The target is a bacterial hydrogenase formation chaperone of the HypC/HybG/HupF family.

Target sequence: MCLGIPGRIVEILDEDSMLAKADVGGVRRNVNIGLVHHEDERVEVGDWILIHVGFAMSKIDEEEARNTLRFLEELGEAYEQELEELRESRIE

Starting binder sequence: SNFYLRQIMKDKKLARRAVRFFKNWLENNGVEVKIPEVTDDNLEEILVILLEKVEELVKKKAQ

Computed backbone of the complex, before any changes:
Amino acid sequence: MCLGIPGRIVEILDEDSMLAKADVGGVRRNVNIGLVHHEDERVEVGDWILIHVGFAMSKIDEEEARNTLRFLEELGEAYEQELEELRESRIE
Amino acid sequence: SNFYLRQIMKDKKLARRAVRFFKNWLENNGVEVKIPEVTDDNLEEILVILLEKVEELVKKKAQ
């Protein structure tokens, strides 16, 4: 089951490659924000995103992010699977 | 495996953007992608196919 994992943007690394650093449960990873970060709709530091396989799939609000994290932590396996996929991604 | 898809599919403009984005990303990474013309009826199926290919390539690169 692939639920996506909430993360919070802590730094925009490179506008040309569309990379940002996101904090996911205290672990920081590069995330490709190209789907959700463009001229007419941008991602900013402090925004919450839903991450799958190293890509930001959508923007979510803080309440939704916190509720999703609580839910994922209760499920255990789904949370661990998304974290492992994030650790394995090498989005450049 | 449907939650992030449901978020994307809430907005068909975002979903169509996702198709273009992932197709381009795959091609820039050496994976040729042939998809039919995108319609409202096949949009989700196409996105699922593209994301499966993205997942596969991401896992290969992690090795």

All structures and binding effects here are computational predictions, not laboratory measurements.

Problem: How does the starting minibinder respond to A18Y+V54W+V58S?

Solution: Predicted binding is greatly reduced. In the starting binder, Ala18 lies against target Leu35, Val54 against target Phe55 and Val58 against target Ser89. The candidate has no reliable placement on the target, so its contacts are unknown. Large rings in place of two small side chains may crowd the interface.

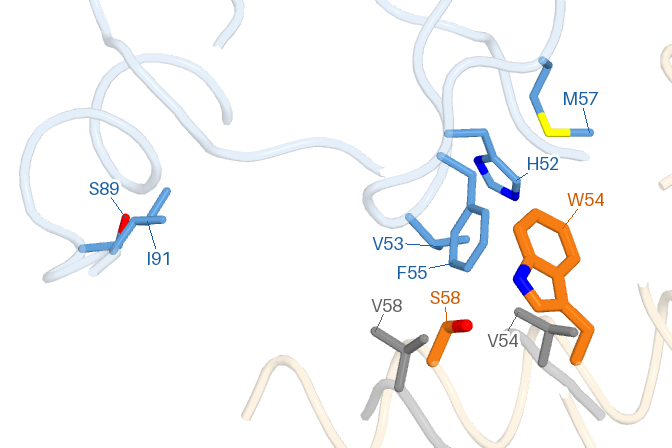
V54W+V58S near target Val53, Phe55 and Ser89, with old side chains in gray, new ones in orange and target residues in blue. In every panel, a dashed line is a polar contact in that particular model; the discussion ignores those that don't recur across predictions.

Problem: What does I8V+R17Q+W25S do to the starting design?

Solution: The predicted effect is strongly negative, and no dependable complex emerges. Originally, binder Ile8 touches target Met57, Trp25 covers target Phe55, and Arg17 rests on target Leu35 and His38, hydrogen bonding to the latter. All three replacements are smaller, so lost nonpolar surface is a plausible cause, as is the missing arginine charge.

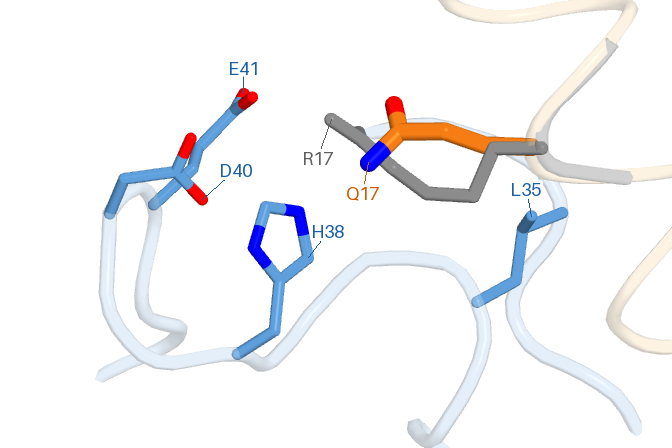
R17Q near target Leu35, His38 and Asp40, with the candidate overlaid on the earlier design's pose.

Problem: How does E55P+V58L+A62M, all in the binder's third helix, compare with the start?

Solution: This candidate is a much poorer predicted binder, with no trustworthy position on the target. The original Glu55 hydrogen bonds to target His52 and touches target Val53, while Val58 and Ala62 meet target Ser89 and Glu88, respectively. Proline lacks glutamate's hydrogen-bonding side chain and tends to disrupt helices, making it a likely, though unproven, culprit.

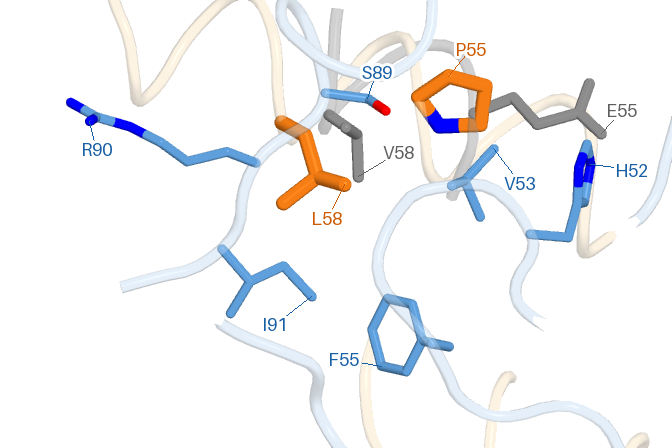
E55P+V58L beside target His52, Val53 and Ser89.

Problem: What follows from making F21D+K61Y+A62K in the starting design?

Solution: Predicted binding falls sharply, and the candidate cannot be placed with confidence. Binder Phe21 normally spans target Gly34, Leu35 and Phe55, whereas Lys61 only grazes target Arg90 and Ala62 touches target Glu88. Aspartate probably suits the nonpolar patch poorly, since burying its charge means giving up water without gaining a partner.

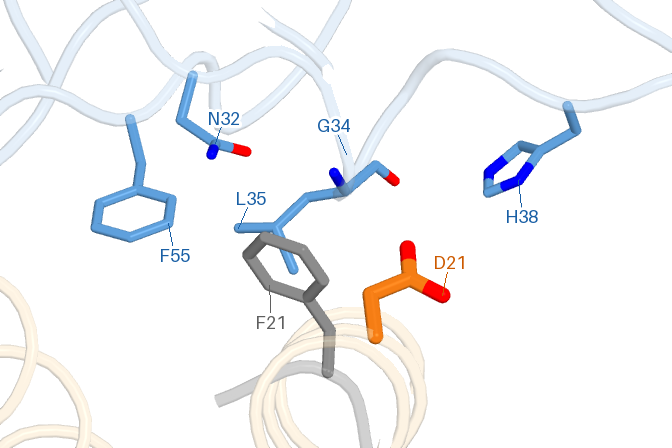
F21D facing target Gly34, Leu35 and Phe55.

Problem: How does the starting design fare with R17Y+F22Y+K61V?

Solution: It becomes a far poorer predicted binder, with an uncertain bound position. The substitutions remove the arginine that hydrogen bonds to target His38 and add a hydroxyl to binder Phe22, which sits among target Leu35, Phe55 and Met57. That hydroxyl may be hard to accommodate in such oily surroundings. Binder Lys61 has little contact to lose.

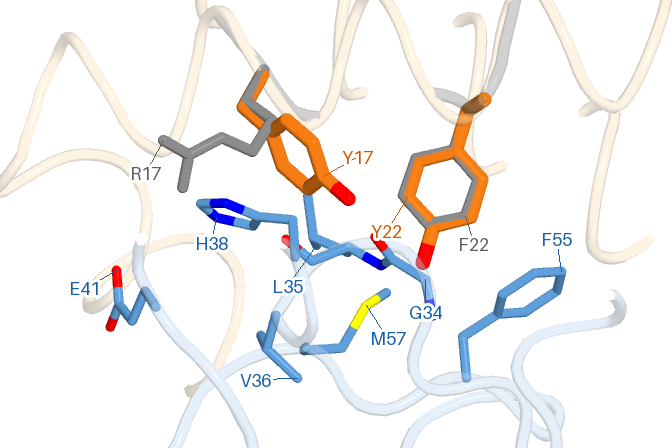
R17Y+F22Y near target Leu35, His38, Phe55 and Met57, with the candidate superimposed on the earlier design's pose.

Problem: What is the predicted effect of Y4N+L51W+V58Y on the starting design?

Solution: It is strongly negative, leaving no credible model of the complex. Binder Tyr4 originally touches target Cys2, Leu50, His52 and Met57 and hydrogen bonds to that histidine. Asparagine is unlikely to cover so much surface. Bulky rings may also fit badly where binder Leu51 meets target Met57 and Val58 meets target Ser89.

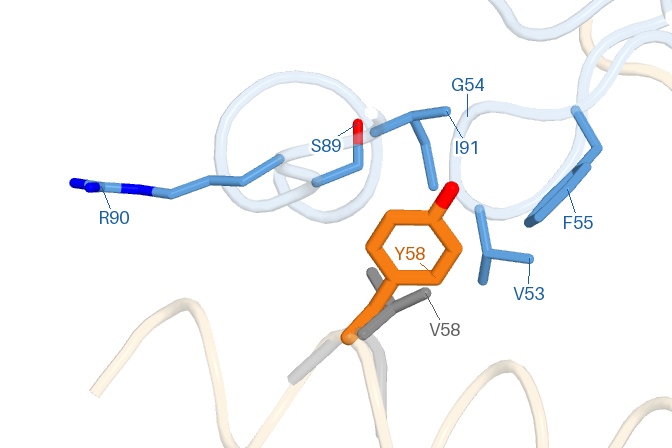
V58Y near target Val53, Phe55 and Ser89, with the candidate overlaid on the earlier design's pose.

Problem: What happens when the starting design receives N2H+I8L+L14H?

Solution: Predicted binding is improved, and this candidate becomes the best design so far. Binder His2 settles against target Cys2, which asparagine only brushed, and Leu8 preserves the contact with target Met57. Binder His14 still touches target Leu35 and adds a hydrogen bond to the backbone of target Met57. A ring that offers both surface and a polar atom may suit this spot, although the three substitutions share the credit.

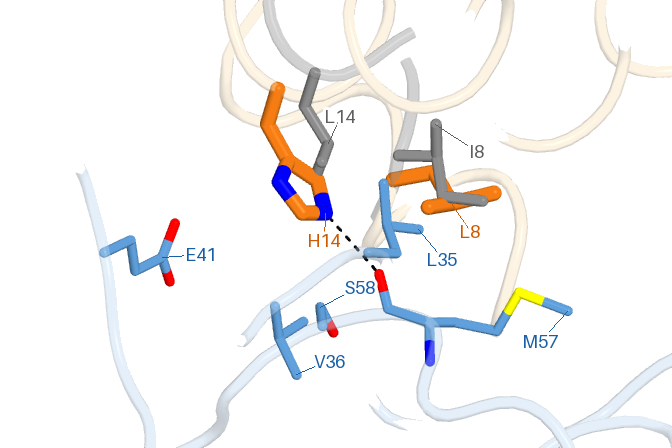
I8L+L14H beside target Leu35 and Met57.

Problem: With N2H+I8L+L14H carried forward, what does L8P+F22L+K61A do?

Solution: It greatly reduces predicted binding. Binder Pro8 only skims target Leu35 and Met57, where leucine sat against the methionine. Leu22 keeps target Leu35 but loses the phenylalanine's contacts with target Phe55 and Met57, and Ala61 gives up a marginal contact. The binder's first helix also changes partners, with Arg6 replacing Lys10 in a salt bridge to target Glu64. Helix distortion and thinner nonpolar coverage could both contribute.

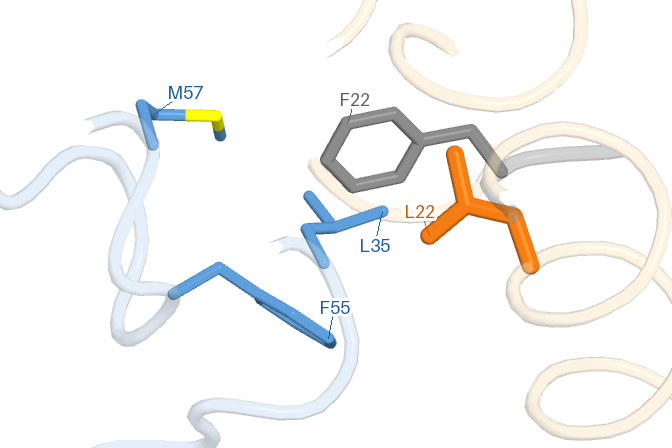
F22L among target Leu35, Phe55 and Met57.

Problem: How does H14V+V58M+K61D compare with the best design so far?

Solution: The candidate is a much poorer predicted binder. Binder Val14 loses both the contact with target Leu35 and the hydrogen bond to target Met57. Met58 engages target Val53 and Phe55 more fully than valine did, while Asp61 has no lasting partner. Elsewhere, binder Gln7, Lys10 and Arg17 lose contacts with target Leu50, Glu64 and Leu35, respectively. The losses apparently outweigh the methionine's added packing.

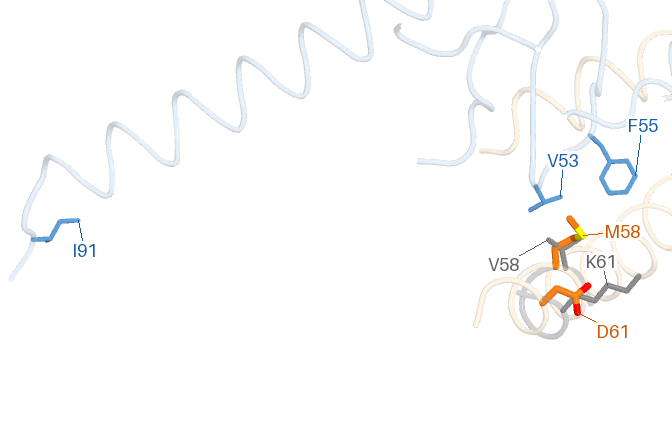
V58M+K61D with target Val53, Phe55 and Ile91.

Problem: What does L8F+K10F+F21L do to the best design so far?

Solution: The predicted effect is negative. Binder Phe8 reaches target Leu35 as well as Met57, and Leu21 retains target Gly34, Leu35 and Phe55. However, Phe10 gives up the salt bridge to target Glu64 and finds no steady replacement, and binder Gln7 leaves target Leu50. The lost charge pair may matter, and leucine may cover the same neighbours less fully than a ring.

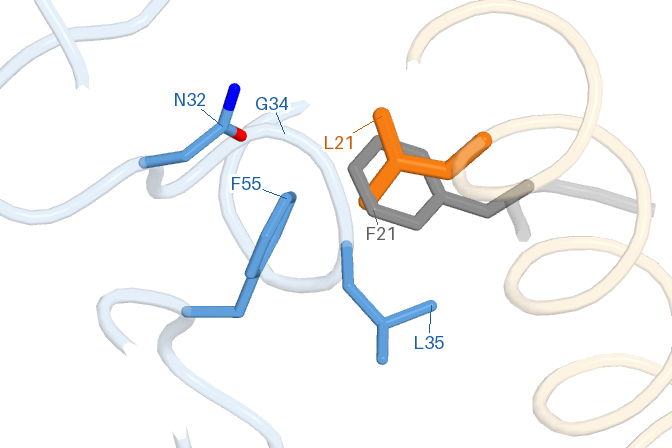
F21L against target Gly34, Leu35 and Phe55.

Problem: How does the best design so far respond to Q7I+F21W+V58K?

Solution: Predicted binding drops steeply, and no reliable arrangement is found. Beforehand, binder Gln7 touches target Leu50, Phe21 covers target Gly34, Leu35 and Phe55, and Val58 grazes target Val53, Phe55 and Ile91. Tryptophan may be too large for its site, or lysine unwelcome beside nonpolar residues, but there are no new contacts to judge by.

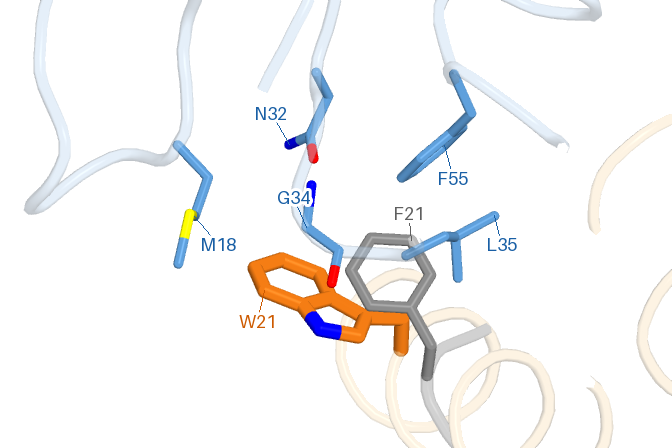
F21W near target Asn32, Gly34, Leu35 and Phe55.

Problem: What is the result of adding Q7H+K10R+K59R to the best design so far?

Solution: The candidate is a better predicted binder, and all three substitutions are kept. Binder His7 retains target Leu50 and also touches and hydrogen bonds to target Glu64. Arg10 preserves the salt bridge to that glutamate, while Arg59 forms one with target Glu85, which lysine scarcely reached. The gain plausibly comes from pairing with the target's acidic groups while leaving the nonpolar centre alone.

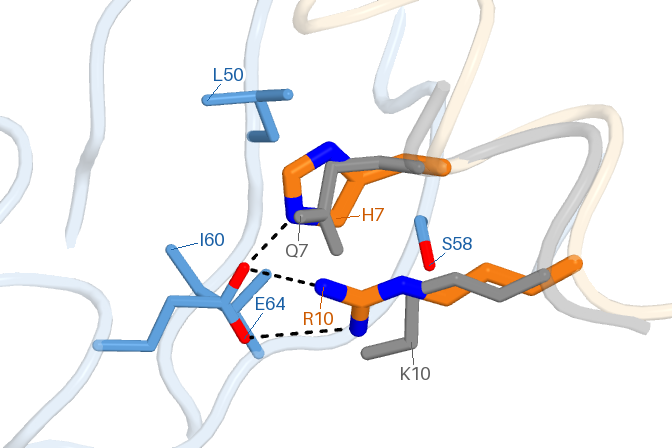
Q7H+K10R beside target Leu50 and Glu64.

Problem: Building on that design, what does I35L+L51M+K61L do?

Solution: The predicted effect is positive, making this the best design so far. Binder Met51 nestles against target Met57, which leucine only brushed in the preceding design. Binder positions 35 and 61 have no steady target contact before or after. Binder Tyr4 shifts its backbone hydrogen bond from target Leu3 to Cys2, and His7 shifts its hydrogen bond from target Glu64 to Ser58. Methionine's flexible reach is a reasonable explanation, but indirect effects of the other substitutions remain possible.

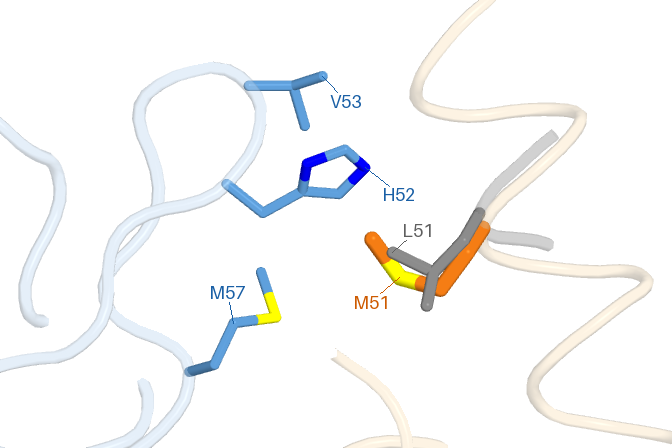
L51M near target His52, Val53 and Met57.

Problem: With I35L+L51M+K61L retained, how does H7N+R17I+F22L fare?

Solution: Predicted binding is reduced. Binder Asn7 leaves target Leu50, instead touching target Ser58 and hydrogen bonding to the backbone of target Met57. Ile17 still meets target His38 but loses the hydrogen bond to it and the salt bridge to target Asp40. Leu22 trades target Phe55 and Met57 for Leu35. Backbone hydrogen bonds to target Cys2 also disappear, so the cost is probably spread over several sites.

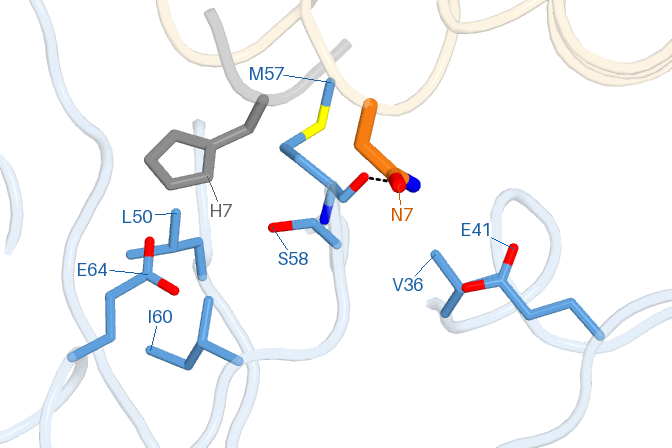
H7N near target Leu50, Met57 and Ser58.

Problem: What does Y4W+R17V+V54F do to the best design so far?

Solution: It yields a far poorer predicted binder. Binder Trp4 keeps target Cys2 and His52 and adds Leu3, but lacks tyrosine's backbone hydrogen bond to the cysteine. Phe54 adds target Val53 to its contact with Phe55, while binder Phe22 loses target Phe55. Val17 hardly reaches target Leu35 and His38 and offers none of arginine's polar bonds. Extra aromatic contact seems unable to compensate and may displace neighbours.

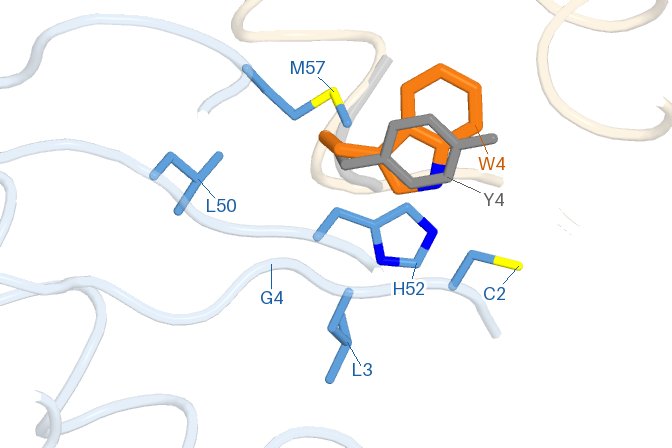
Y4W beside target Cys2, Leu3 and His52.

Problem: How does H2P+R10K+D41E compare with the best design so far?

Solution: Predicted binding is essentially unchanged, and the substitutions are not kept. Binder Pro2 grazes target Cys2, as His2 now does. In the best design so far, Arg10 only brushes target Ser58 and Lys59, and its lysine replacement has no steady contact. Neither acid at binder position 41 engages the target. These side chains probably contribute little here, and polar contacts gained elsewhere may offset lost backbone bonds to target Cys2.

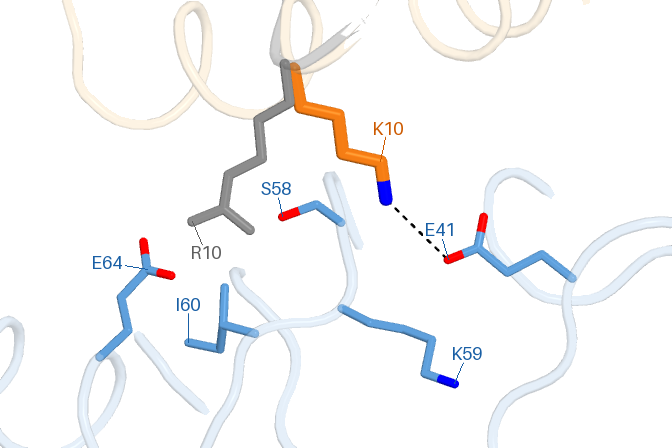
R10K near target Ser58, Lys59 and Glu64.

Problem: What happens when the best design so far receives R17P+F21D+A62G?

Solution: The predicted effect is strongly negative, with no convincing bound position. The binder loses Arg17, which bonds to target His38 and Asp40, and Phe21, which covers target Gly34, Leu35 and Phe55. Ala62 only skims target Glu88 and Arg90. A proline within the second helix and a charge facing a nonpolar patch are both likely liabilities.

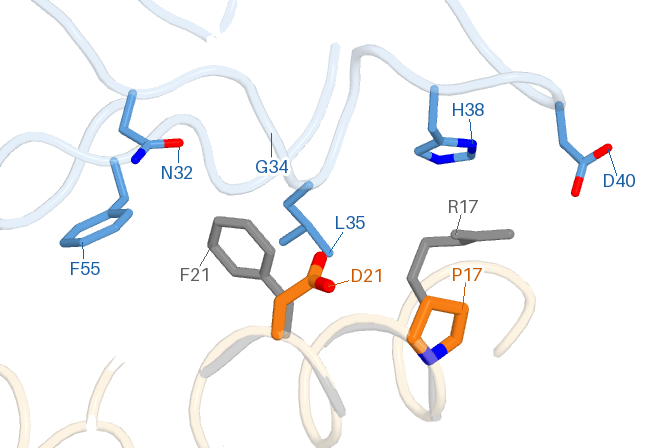
R17P+F21D near target Leu35, His38, Asp40 and Phe55, with the candidate superimposed on the earlier design's pose.

Problem: How does the best design so far fare with R10Y+F21L+M51I?

Solution: Its predicted binding is reduced, so the substitutions are dropped. Binder Tyr10, like arginine, makes only glancing contact, and Leu21 keeps the ring's partners, target Gly34, Leu35 and Phe55. Ile51 loses target Met57 and merely grazes target His52, while binder Tyr4 loses its backbone bond to target Cys2. Shorter reach at position 51 and less surface at position 21 may both count.

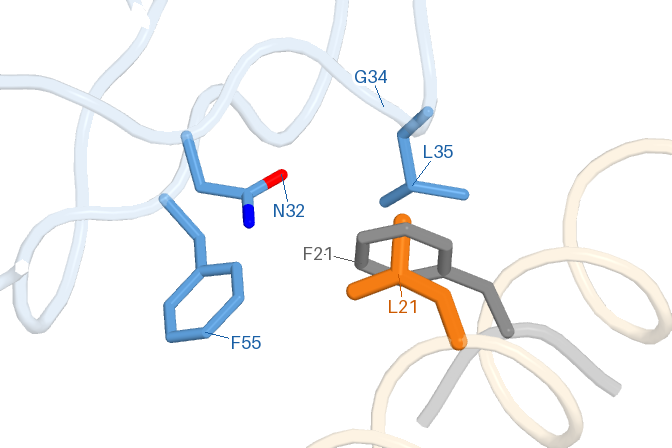
F21L beside target Asn32, Gly34, Leu35 and Phe55.

The best design overall carries N2H+Q7H+I8L+K10R+L14H+I35L+L51M+K59R+K61L and is a much better predicted binder than the start.

Final binder sequence: SHFYLRHLMRDKKHARRAVRFFKNWLENNGVEVKLPEVTDDNLEEILVILMEKVEELVRKLAQ

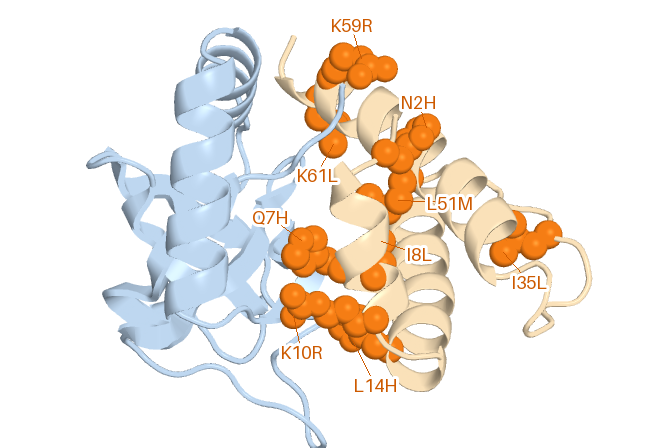
The whole final complex, with the target in pale blue, the binder in pale orange and side chains that differ from the start as orange spheres.

Against this target, the predictions favor close nonpolar coverage of its Leu35, Phe55 and Met57. The binder supplies it through aromatic Phe21, Phe22 and Trp25, small Ala18 and Val54, and flexible Leu8 and Met51. Because substitutions always came in groups, the preference at any one position is an inference.

Around that centre, the predictions favor residues that combine surface contact with polar bonds. Binder His14 bonds to the backbone of target Met57, Arg17 to target His38 and Asp40, and Glu55 to target His52. Binder His7 lies on target Leu50 while bonding to target Ser58. Binder Ser1, Phe3 and Tyr4 make backbone hydrogen bonds to target Cys2, with the tyrosine also resting against target His52.

The predictions disfavor candidates that put proline inside a helix, aspartate against the nonpolar patch, or large rings at binder positions 18 and 54. Every candidate that replaces binder Tyr4, Arg17, Phe21 or Phe22 is a poorer predicted binder, so the favored course is to keep those residues and make modest substitutions around them.